Target, a DUF1878 family protein from Bacillaceae: MEAIHKRLDKIEFHMRLLAKMKEEGEYPFYRMVIEQGLTEEELIEVYKLCAEVNKKMHEQVEEGLLSRSSLLTHFVGMLNIKLDPLSTIRAIQAQEKLYQELMETLLKVSPYR

Starting antibody Fv: VH: QVQLQESGPGLVKPSETLSLTCTVSGFSVSKYNWHWVRQAPGKGLEWLGVIDNSGDTSYNTPFTSRLTISVDTSKNQFSLKLSSVTAADTAVYYCARQYYRAFDHWGQGTLVTVSS VL: EIVLTQSPDFQSVTPKEKVTITCRASQSVGGLLHWYQQKPDQSPKLLIKHINILESGIPSRFSGSGSGTDFTLTINSLEAEDAATYYCQQFSRLPVTFGQGTKLEIK

Co-folded model of the target and the binder:
Amino acid sequence: MEAIHKRLDKIEFHMRLLAKMKEEGEYPFYRMVIEQGLTEEELIEVYKLCAEVNKKMHEQVEEGLLSRSSLLTHFVGMLNIKLDPLSTIRAIQAQEKLYQELMETLLKVSPYR
Amino acid sequence: QVQLQESGPGLVKPSETLSLTCTVSGFSVSKYNWHWVRQAPGKGLEWLGVIDNSGDTSYNTPFTSRLTISVDTSKNQFSLKLSSVTAADTAVYYCARQYYRAFDHWGQGTLVTVSS
Amino acid sequence: EIVLTQSPDFQSVTPKEKVTITCRASQSVGGLLHWYQQKPDQSPKLLIKHINILESGIPSRFSGSGSGTDFTLTINSLEAEDAATYYCQQFSRLPVTFGQGTKLEIK
């Protein structure tokens, strides 16, 4: 029976090889998920947060009351604490076409400009 | 009204385990992330660790081998255990609530002295 | 780990004067820089969150500013009750870290 830590070492090595095959800049957000050890459930919750804030942004735009700072405060305040917000915003912007406009909007707020 | 209250022994012998409990009222402990912070006499604030609303923990590097944070939802409490204590662990210990990545509510603090 | 360095460590100030406390981070903390007030024998109290947002119930004489790595807490007209130790905190990434503190005393 193979020891559990040897099996984990093998899995970690195979994960490093898969990341290399994907080229470093192609999936910057998934790279963060792997490096910070997010579970699948945690990843789903990050995308739920993106969807929630994206919906709020579009509702605010339609009402003529867009508040970029309130959107940023909510996103960074609710983001999984394993993830650095600025790096995550940039990584999602580069990877997820659906949220490009949202991430661009968040980056326009003073702390990140 | 929201309140956090630390409780536990104020005196712990060297090499033993320091054990503290934070009792939460006004919020469900299962809805937020909860932190422990300590302050040695005359010194600054030192973050110890956090337990999130799904029970996952993260600890500050010096404490990863000695620190355990846990939650008891039936009592609406979360707890800290710090093993193998020394005089360097003498401090006021605070519990705190995370809200939007800030600590908006703090307990009153409890002094724990490590002494023979 | 992100190190926060406050300046000054200690300041003795006349009431009604303007006080400025700085916090410099060893790397960018984005918008996740907060300020706490701790009076003698009390727990810390959140003053300012996310660089410049006053917590509910905090007097308007307190303000925060800055970006990137350089941040400032300002007390525009010091009151006697503002004698306390002030800490900056970052929560951009774990571990959460605090500045070493700035102690304000009243002359």
């Amino acid at each position: 029976m193979e020891a559990i830590h040897k099996r984990l070492d093998k899995i970690e090595f195979h994960m490093r090889l898969l990341a290399k095959m994907k080229e470093e800049g192609e999936y910057p957000f998934y790279r963060m998920v792997i490096e910070q050890g997010l579970t699948e459930e945690e990843l789903i919750e990050v995308y739920k947060l993106c969807a929630e804030v994206n919906k709020k942004m579009h509702e605010q735009v339609e009402e003529g009351l867009l508040s970029r700072s309130s959107l940023l405060t909510h996103f960074v305040g609710m983001l999984n604490i394993k993830l650095d917000p600025l790096s995550t915003i940039r990584a999602i912007q580069a990877q997820e076409k659906l949220y490009q406009e949202l991430m661009e909007t968040l980056l326009k707020v003073s702390p990140y400009r | 009204q929201v309140q956090l209250q630390e409780s536990g022994p104020g005196l712990v012998k060297p090499s033993e385990t320091l054990s503290l409990t934070c009792t939460v009222s006004g919020f469900s402990v299962s809805k937020y992330n909860w932190h422990w912070v300590r302050q040695a006499p005359g010194k600054g604030l030192e973050w110890l660790g956090v337990i999130d609303n799904s029970g996952d923990t993260s600890y500050n590097t010096p404490f990863t081998s000695r620190l355990t944070i846990s939650v008891d939802t039936s009592k609406n409490q979360f707890s800290l255990k710090l093993s193998s204590v020394t005089a360097a662990d003498t401090a006021v210990y605070y519990c705190a609530r995370q809200y939007y990545r800030a600590f908006d509510h703090w307990g009153q603090g409890t002094l724990v002295t490590v002494s023979s | 780990e992100i190190v926060l360095t406050q300046s000054p460590d200690f300041q003795s100030v006349t009431p009604k004067e303007k006080v400025t406390i700085t916090c410099r981070a060893s790397q960018s903390v984005g918008g996740l820089l907060h300020w706490y007030q701790q009076k003698p024998d009390q727990s810390p109290k959140l003053l300012i969150k996310h660089i410049n947002i006053l917590e509910s119930g905090i007097p308007s004489r307190f303000s925060g500013s800055g970006s990137g790595t350089d941040f400032t807490l300002t007390i525009n007209s010091l009151e006697a009750e503002d004698a306390a130790t002030y800490y900056c905190q970052q929560f951009s990434r774990l571990p959460v870290t605090f500045g070493q503190g700035t102690k304000l005393e009243i002359k």

The site centres on a helical stretch of the target from Thr73 to Met78, the loop from Leu79 to Asp84, and the helix beginning at Pro85, with Glu42 and the C-terminal residues nearby. Binder residues are labelled VH or VL, and unlabelled residues belong to the target. Numbering runs sequentially along each chain and follows no antibody scheme. All structures and changes in binding are computed from modelled interfaces, not measured. Each candidate is compared with its parent, the best design up to that point.

The first candidate, VL Gly30→Phe in CDR-L1, is a better predicted binder and becomes the parent. Glycine only grazes Pro111 and Tyr112, whereas the phenyl ring lies against Leu72, Val76, Pro85, Leu86, Ile89 and Tyr112. Covering this largely hydrophobic patch probably accounts for the gain. Elsewhere, VH Asp56 gains a salt bridge with Lys82 and VL Ser67 meets Pro111, while VL Ser92 loses its hydrogen bond to Asp84 and VL Leu94 leaves Ile81.

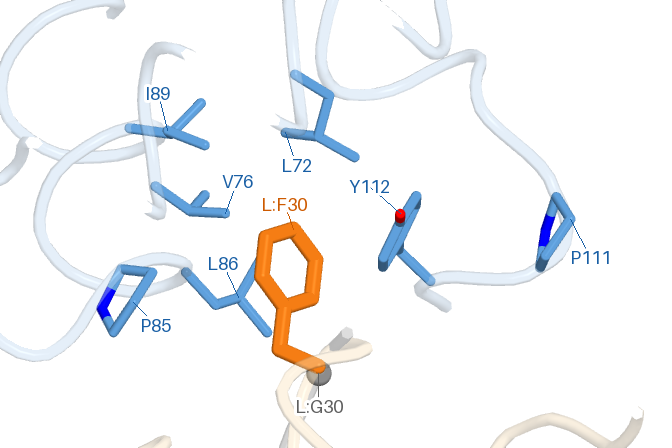
VL Gly30→Phe, with the old residue in gray, the new in orange, and target residues including Leu72, Val76, Pro85, Leu86 and Ile89 in blue. Here and below, any dashes link polar atoms that lie close in one sampled model; the text goes by what most predictions agree on, which may be fewer bonds.

VL Leu32→Asn, also in CDR-L1, is predicted to be severely damaging and is not kept. Leucine rests on Val76 and Pro85, nonpolar partners that are likely to suit an amide poorly. The variant cannot be placed reliably on the target, so its own contacts are unknown.

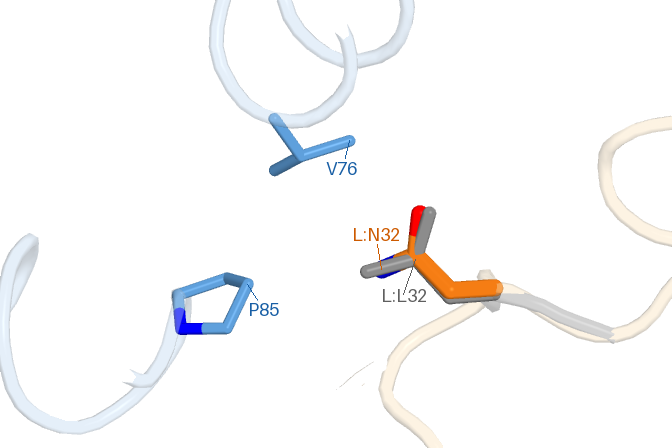
VL Leu32→Asn, overlaid on the parent's pose beside Val76 and Pro85.

In CDR-H3, VH Arg101→Tyr underperforms in silico by a wide margin, and the parent stands. Arginine hydrogen-bonds to the backbone of Val76, Leu79, Asn80 and Leu83 while lying against Gly77, Ile81 and Pro85. No dependable binding geometry emerges for tyrosine. Presumably a rigid ring with one hydroxyl cannot replace the spread of donors that a guanidinium group offers where the helix turns into a loop.

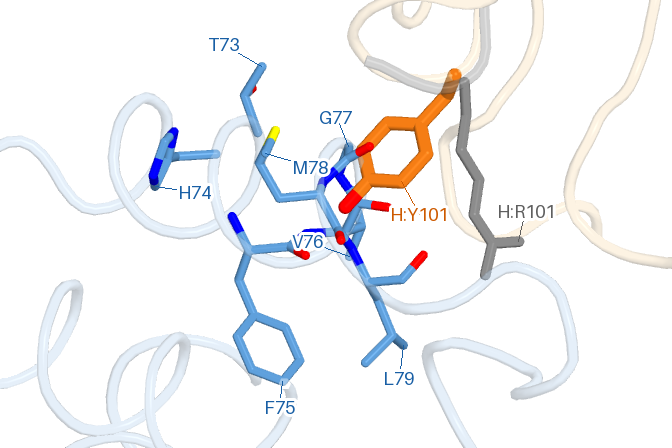
VH Arg101→Tyr, overlaid on the parent's pose with target residues Thr73 to Leu79.

The neighbouring mutation VH Tyr100→Glu gives a poorer predicted binder and is set aside. Tyrosine spans Thr73, His74, Gly77 and Met78 and hydrogen-bonds to His74; glutamate keeps only the contact with Gly77. A broad ring seems to cover this helix face better than a flexible acid does.

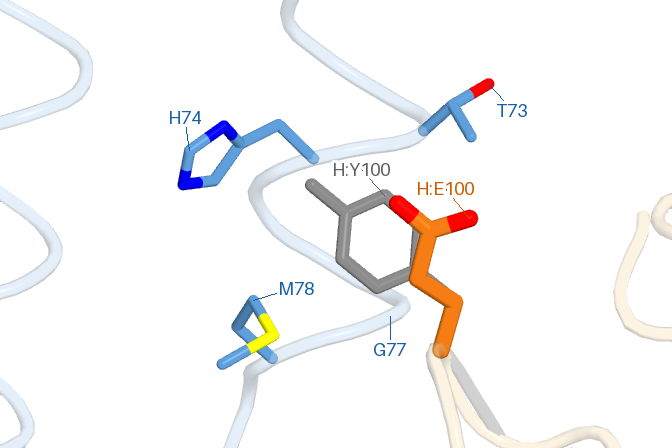
VH Tyr100→Glu beside Thr73, His74, Gly77 and Met78.

With VL Phe30→Arg, the Fv is predicted to bind far more weakly, so phenylalanine stays. The mutation removes the ring from the patch around Leu72, Val76 and Ile89, and the resulting complex is too uncertain to interpret. Placing a charge among these nonpolar side chains is probably costly.

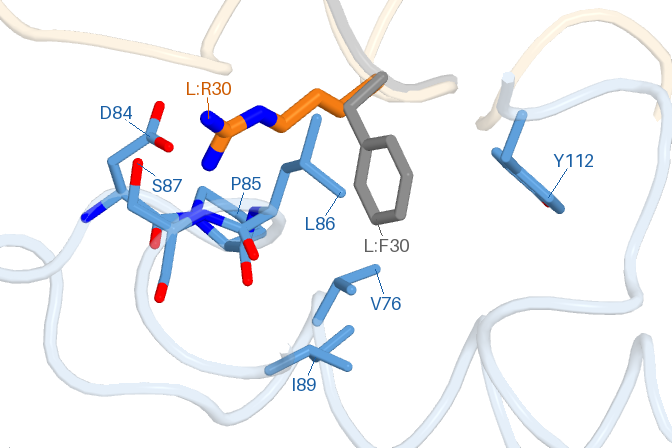
VL Phe30→Arg, overlaid on the parent's pose near Val76, Asp84, Pro85, Leu86, Ile89 and Tyr112.

VH Arg101→Leu makes a much poorer predicted binder and is dropped. There is no trustworthy model of its interface, but a leucine side chain cannot donate the hydrogen bonds that arginine makes to the target's backbone. Together with the tyrosine result, this suggests that bulk and hydrophobic contact are not enough here.

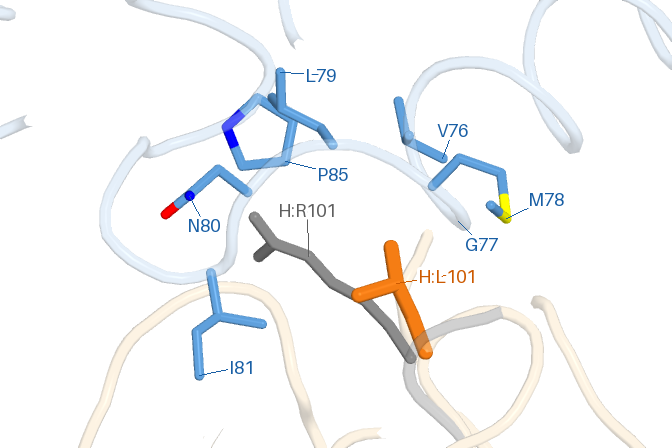
VH Arg101→Leu, overlaid on the parent's pose with target residues Val76 to Ile81 and Pro85.

In CDR-H2, VH Asp52→Met is predicted to be advantageous and is carried forward. Aspartate sits close to the similarly charged Glu42, whereas methionine settles against Ile81 and Lys82. Relief of repulsion and new nonpolar contact may both contribute, and this mutation does not separate them.

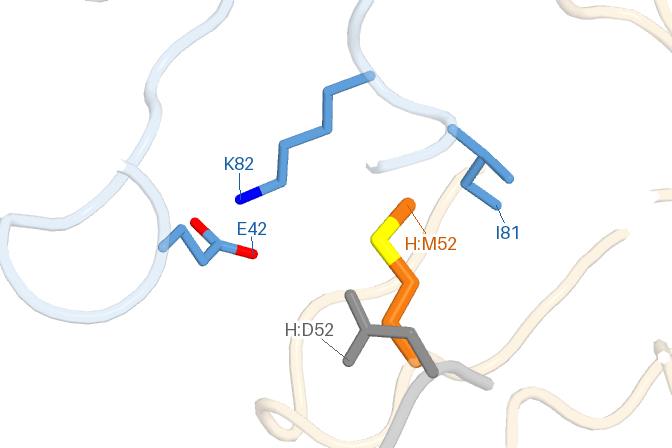
VH Asp52→Met beside Glu42, Ile81 and Lys82.

VL Phe30→Arg, now made in the parent carrying VH Met52, underperforms in silico and is again left out. Arginine reaches Leu86 and Tyr112 but gives up Leu72, Val76, Pro85 and Ile89. The disturbance appears to spread: VH Arg101 loses its hydrogen bonds to Val76 and Leu79, and VL Arg93 its salt bridge with Asp84. A new main-chain hydrogen bond from VH Arg101 to Gly77 and a contact between VL Ile53 and Thr73 evidently do not compensate.

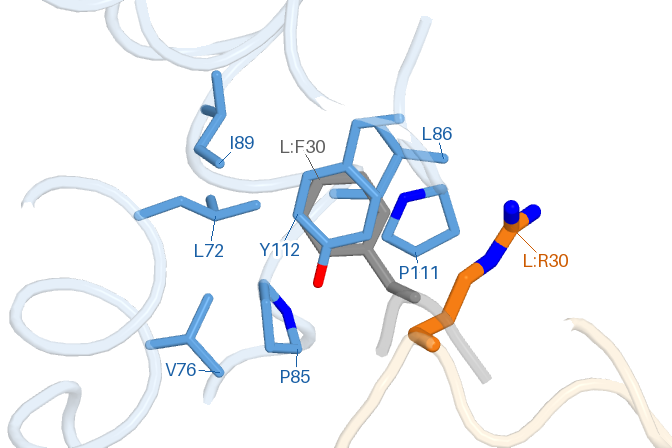
VL Phe30→Arg among Leu72, Val76, Pro85, Leu86, Ile89, Pro111 and Tyr112.

The CDR-L3 candidate VL Ser92→Asn is predicted to bind more tightly and becomes the parent. Both side chains merely brush Asp84 and Pro85, so local contacts do not explain the result. The benefit may be indirect, arising at the target's C-terminus: VL Phe30 gains a contact with Ser110 and a backbone hydrogen bond to Arg113, and VL Ser67 now touches Arg113.

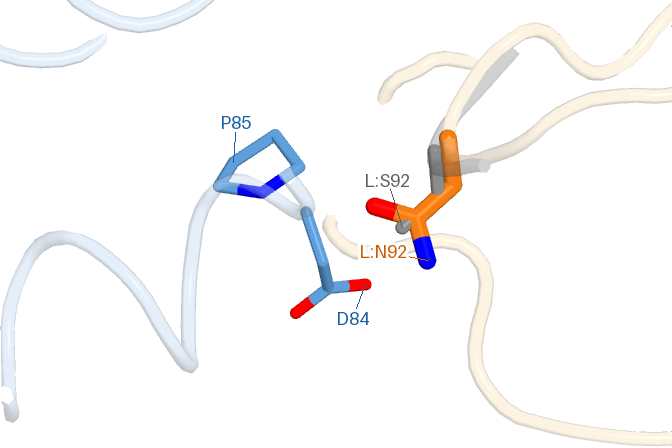
VL Ser92→Asn beside Asp84 and Pro85.

VL Phe30→Leu is predicted to be tolerated, performing about as well as the parent, which is retained. Leucine holds on to Pro85, Leu86 and Ser110, without the contacts to Leu72, Val76 and Ile89 or the hydrogen bond to Arg113. A smaller hydrophobic side chain covering part of the patch appears sufficient.

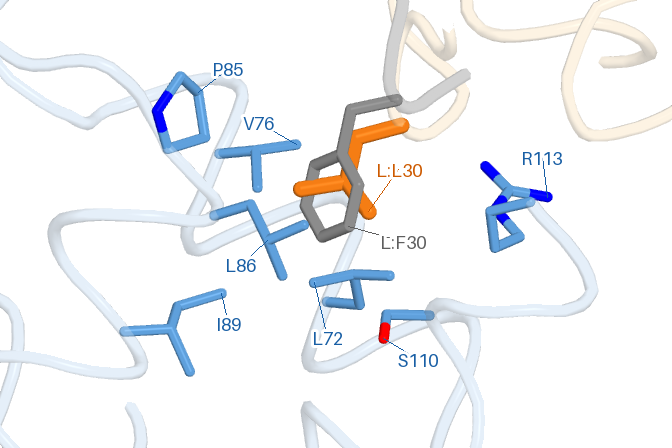
VL Phe30→Leu among Leu72, Val76, Pro85, Leu86, Ile89, Ser110 and Arg113.

VL Asn92→Gln yields a poorer predicted binder, and asparagine stays. The longer amide touches Asp84 and hydrogen-bonds to it, but VL Phe30 loses its links to Ser110 and Arg113, and VH Ser54 its hydrogen bond to Glu42. The local gain seems to come at the expense of the fit elsewhere.

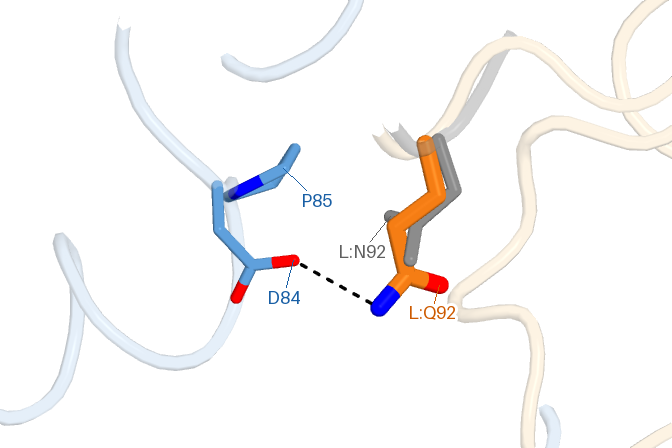
VL Asn92→Gln beside Asp84 and Pro85.

Back in CDR-L1, VL Phe30→Asp is predicted to be damaging and is not adopted. Aspartate hydrogen-bonds to the backbone of Leu86 and touches Leu86 and Tyr112. However, it leaves most of the hydrophobic patch uncovered and brings a negative charge near Asp84, both plausible penalties. VL Ile51, VL Ser67 and VL Gly68 also lose their hold on Arg113.

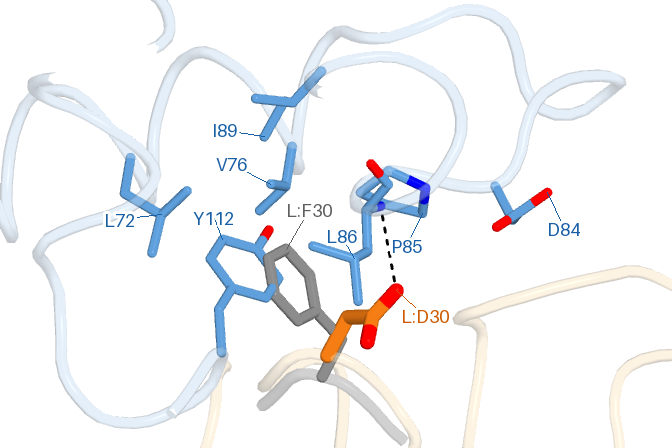
VL Phe30→Asp among Leu72, Val76, Asp84, Pro85, Leu86, Ile89 and Tyr112.

The CDR-L2 candidate VL His50→Val is predicted to bind much more weakly, leaving the parent in place. Either residue contacts Thr73, but only histidine hydrogen-bonds to Arg113. VL Phe30 also parts from Ser110 and Arg113, and VL Ile51 from Arg113, which suggests that the imidazole helps hold the target's C-terminus against the light chain.

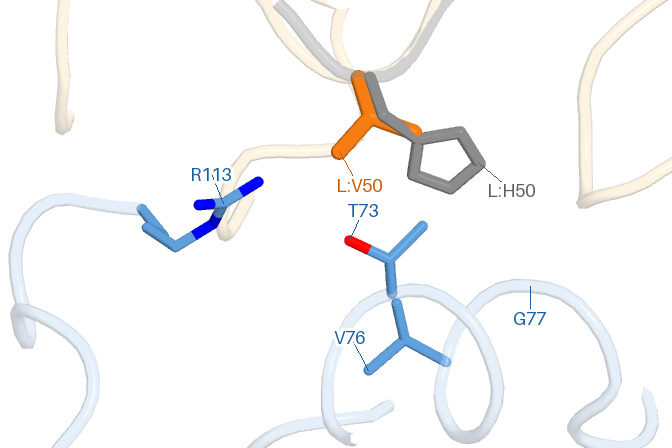
VL His50→Val beside Thr73, Val76, Gly77 and Arg113.

Repeated in the current parent, VH Tyr100→Glu again underperforms in silico and is discarded. Glutamate retains only Gly77 from the tyrosine's footprint, and Arg113 additionally loses its interactions with VL Phe30, VL Ile51 and VL Gly68. The same result in both backgrounds supports a role for the ring on this helix.

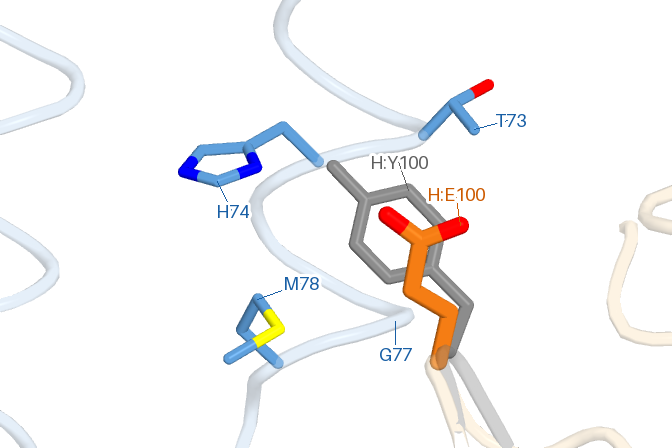
VH Tyr100→Glu with Thr73, His74, Gly77 and Met78.

VH Ser54→Phe in CDR-H2 leaves predicted binding essentially unchanged, and serine is kept. The hydrogen bond to Glu42 gives way to ring contacts with Glu41, Glu42 and Glu45, while VL Phe30 and VL Ile51 lose their interactions with Arg113. The gains and losses may roughly cancel.

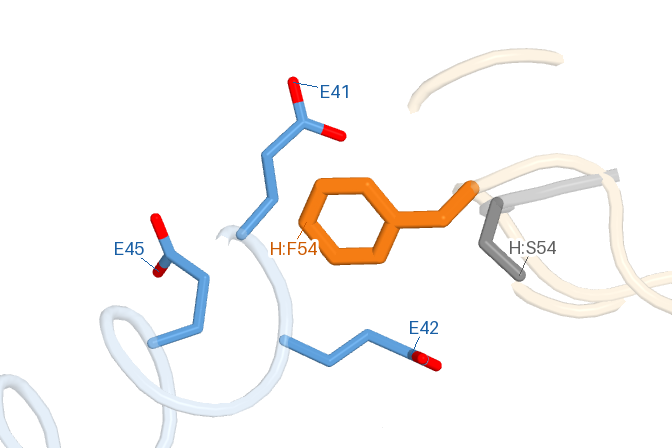
VH Ser54→Phe beside Glu41, Glu42 and Glu45.

The best design of the series combines VL Gly30→Phe, VH Asp52→Met and VL Ser92→Asn. It is a far better predicted binder than the starting Fv, and its interface is modelled with confidence.

Final Fv: VH: QVQLQESGPGLVKPSETLSLTCTVSGFSVSKYNWHWVRQAPGKGLEWLGVIMNSGDTSYNTPFTSRLTISVDTSKNQFSLKLSSVTAADTAVYYCARQYYRAFDHWGQGTLVTVSS VL: EIVLTQSPDFQSVTPKEKVTITCRASQSVFGLLHWYQQKPDQSPKLLIKHINILESGIPSRFSGSGSGTDFTLTINSLEAEDAATYYCQQFNRLPVTFGQGTKLEIK

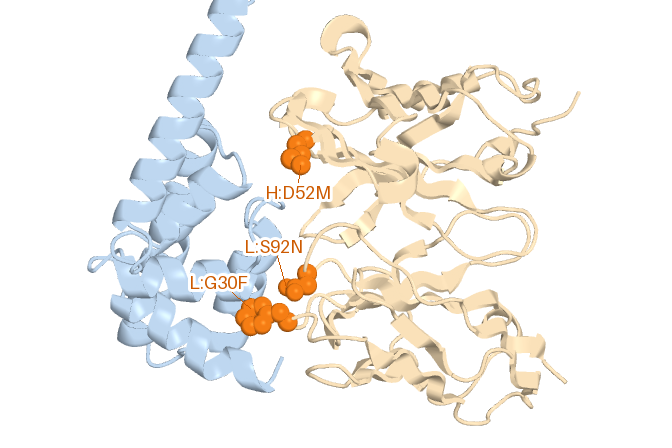
The final complex, with the target in pale blue, the binder in pale orange and the side chains that differ from the start as orange spheres.

Against this target, the predictions favor an interface built on VH Arg101, which donates hydrogen bonds to the backbone between Val76 and Leu83, and VH Tyr100, whose ring covers the adjacent helix. The patch around Val76, Pro85 and Leu86 is best met by hydrophobic side chains: phenylalanine or leucine at VL 30 and leucine at VL 32. Histidine is preferred at VL 50, where it can hydrogen-bond to Arg113, and uncharged methionine at VH 52, beside Ile81 and Lys82. At VL 92, asparagine does better than serine or glutamine despite little direct contact, while VH 54 accepts serine or phenylalanine. The predictions disfavor either charge at VL 30, a polar amide at VL 32, an acid at VH 52 or VH 100, and exchanging the hydrogen bonds of VH Arg101 or VL His50 for hydrophobic contact.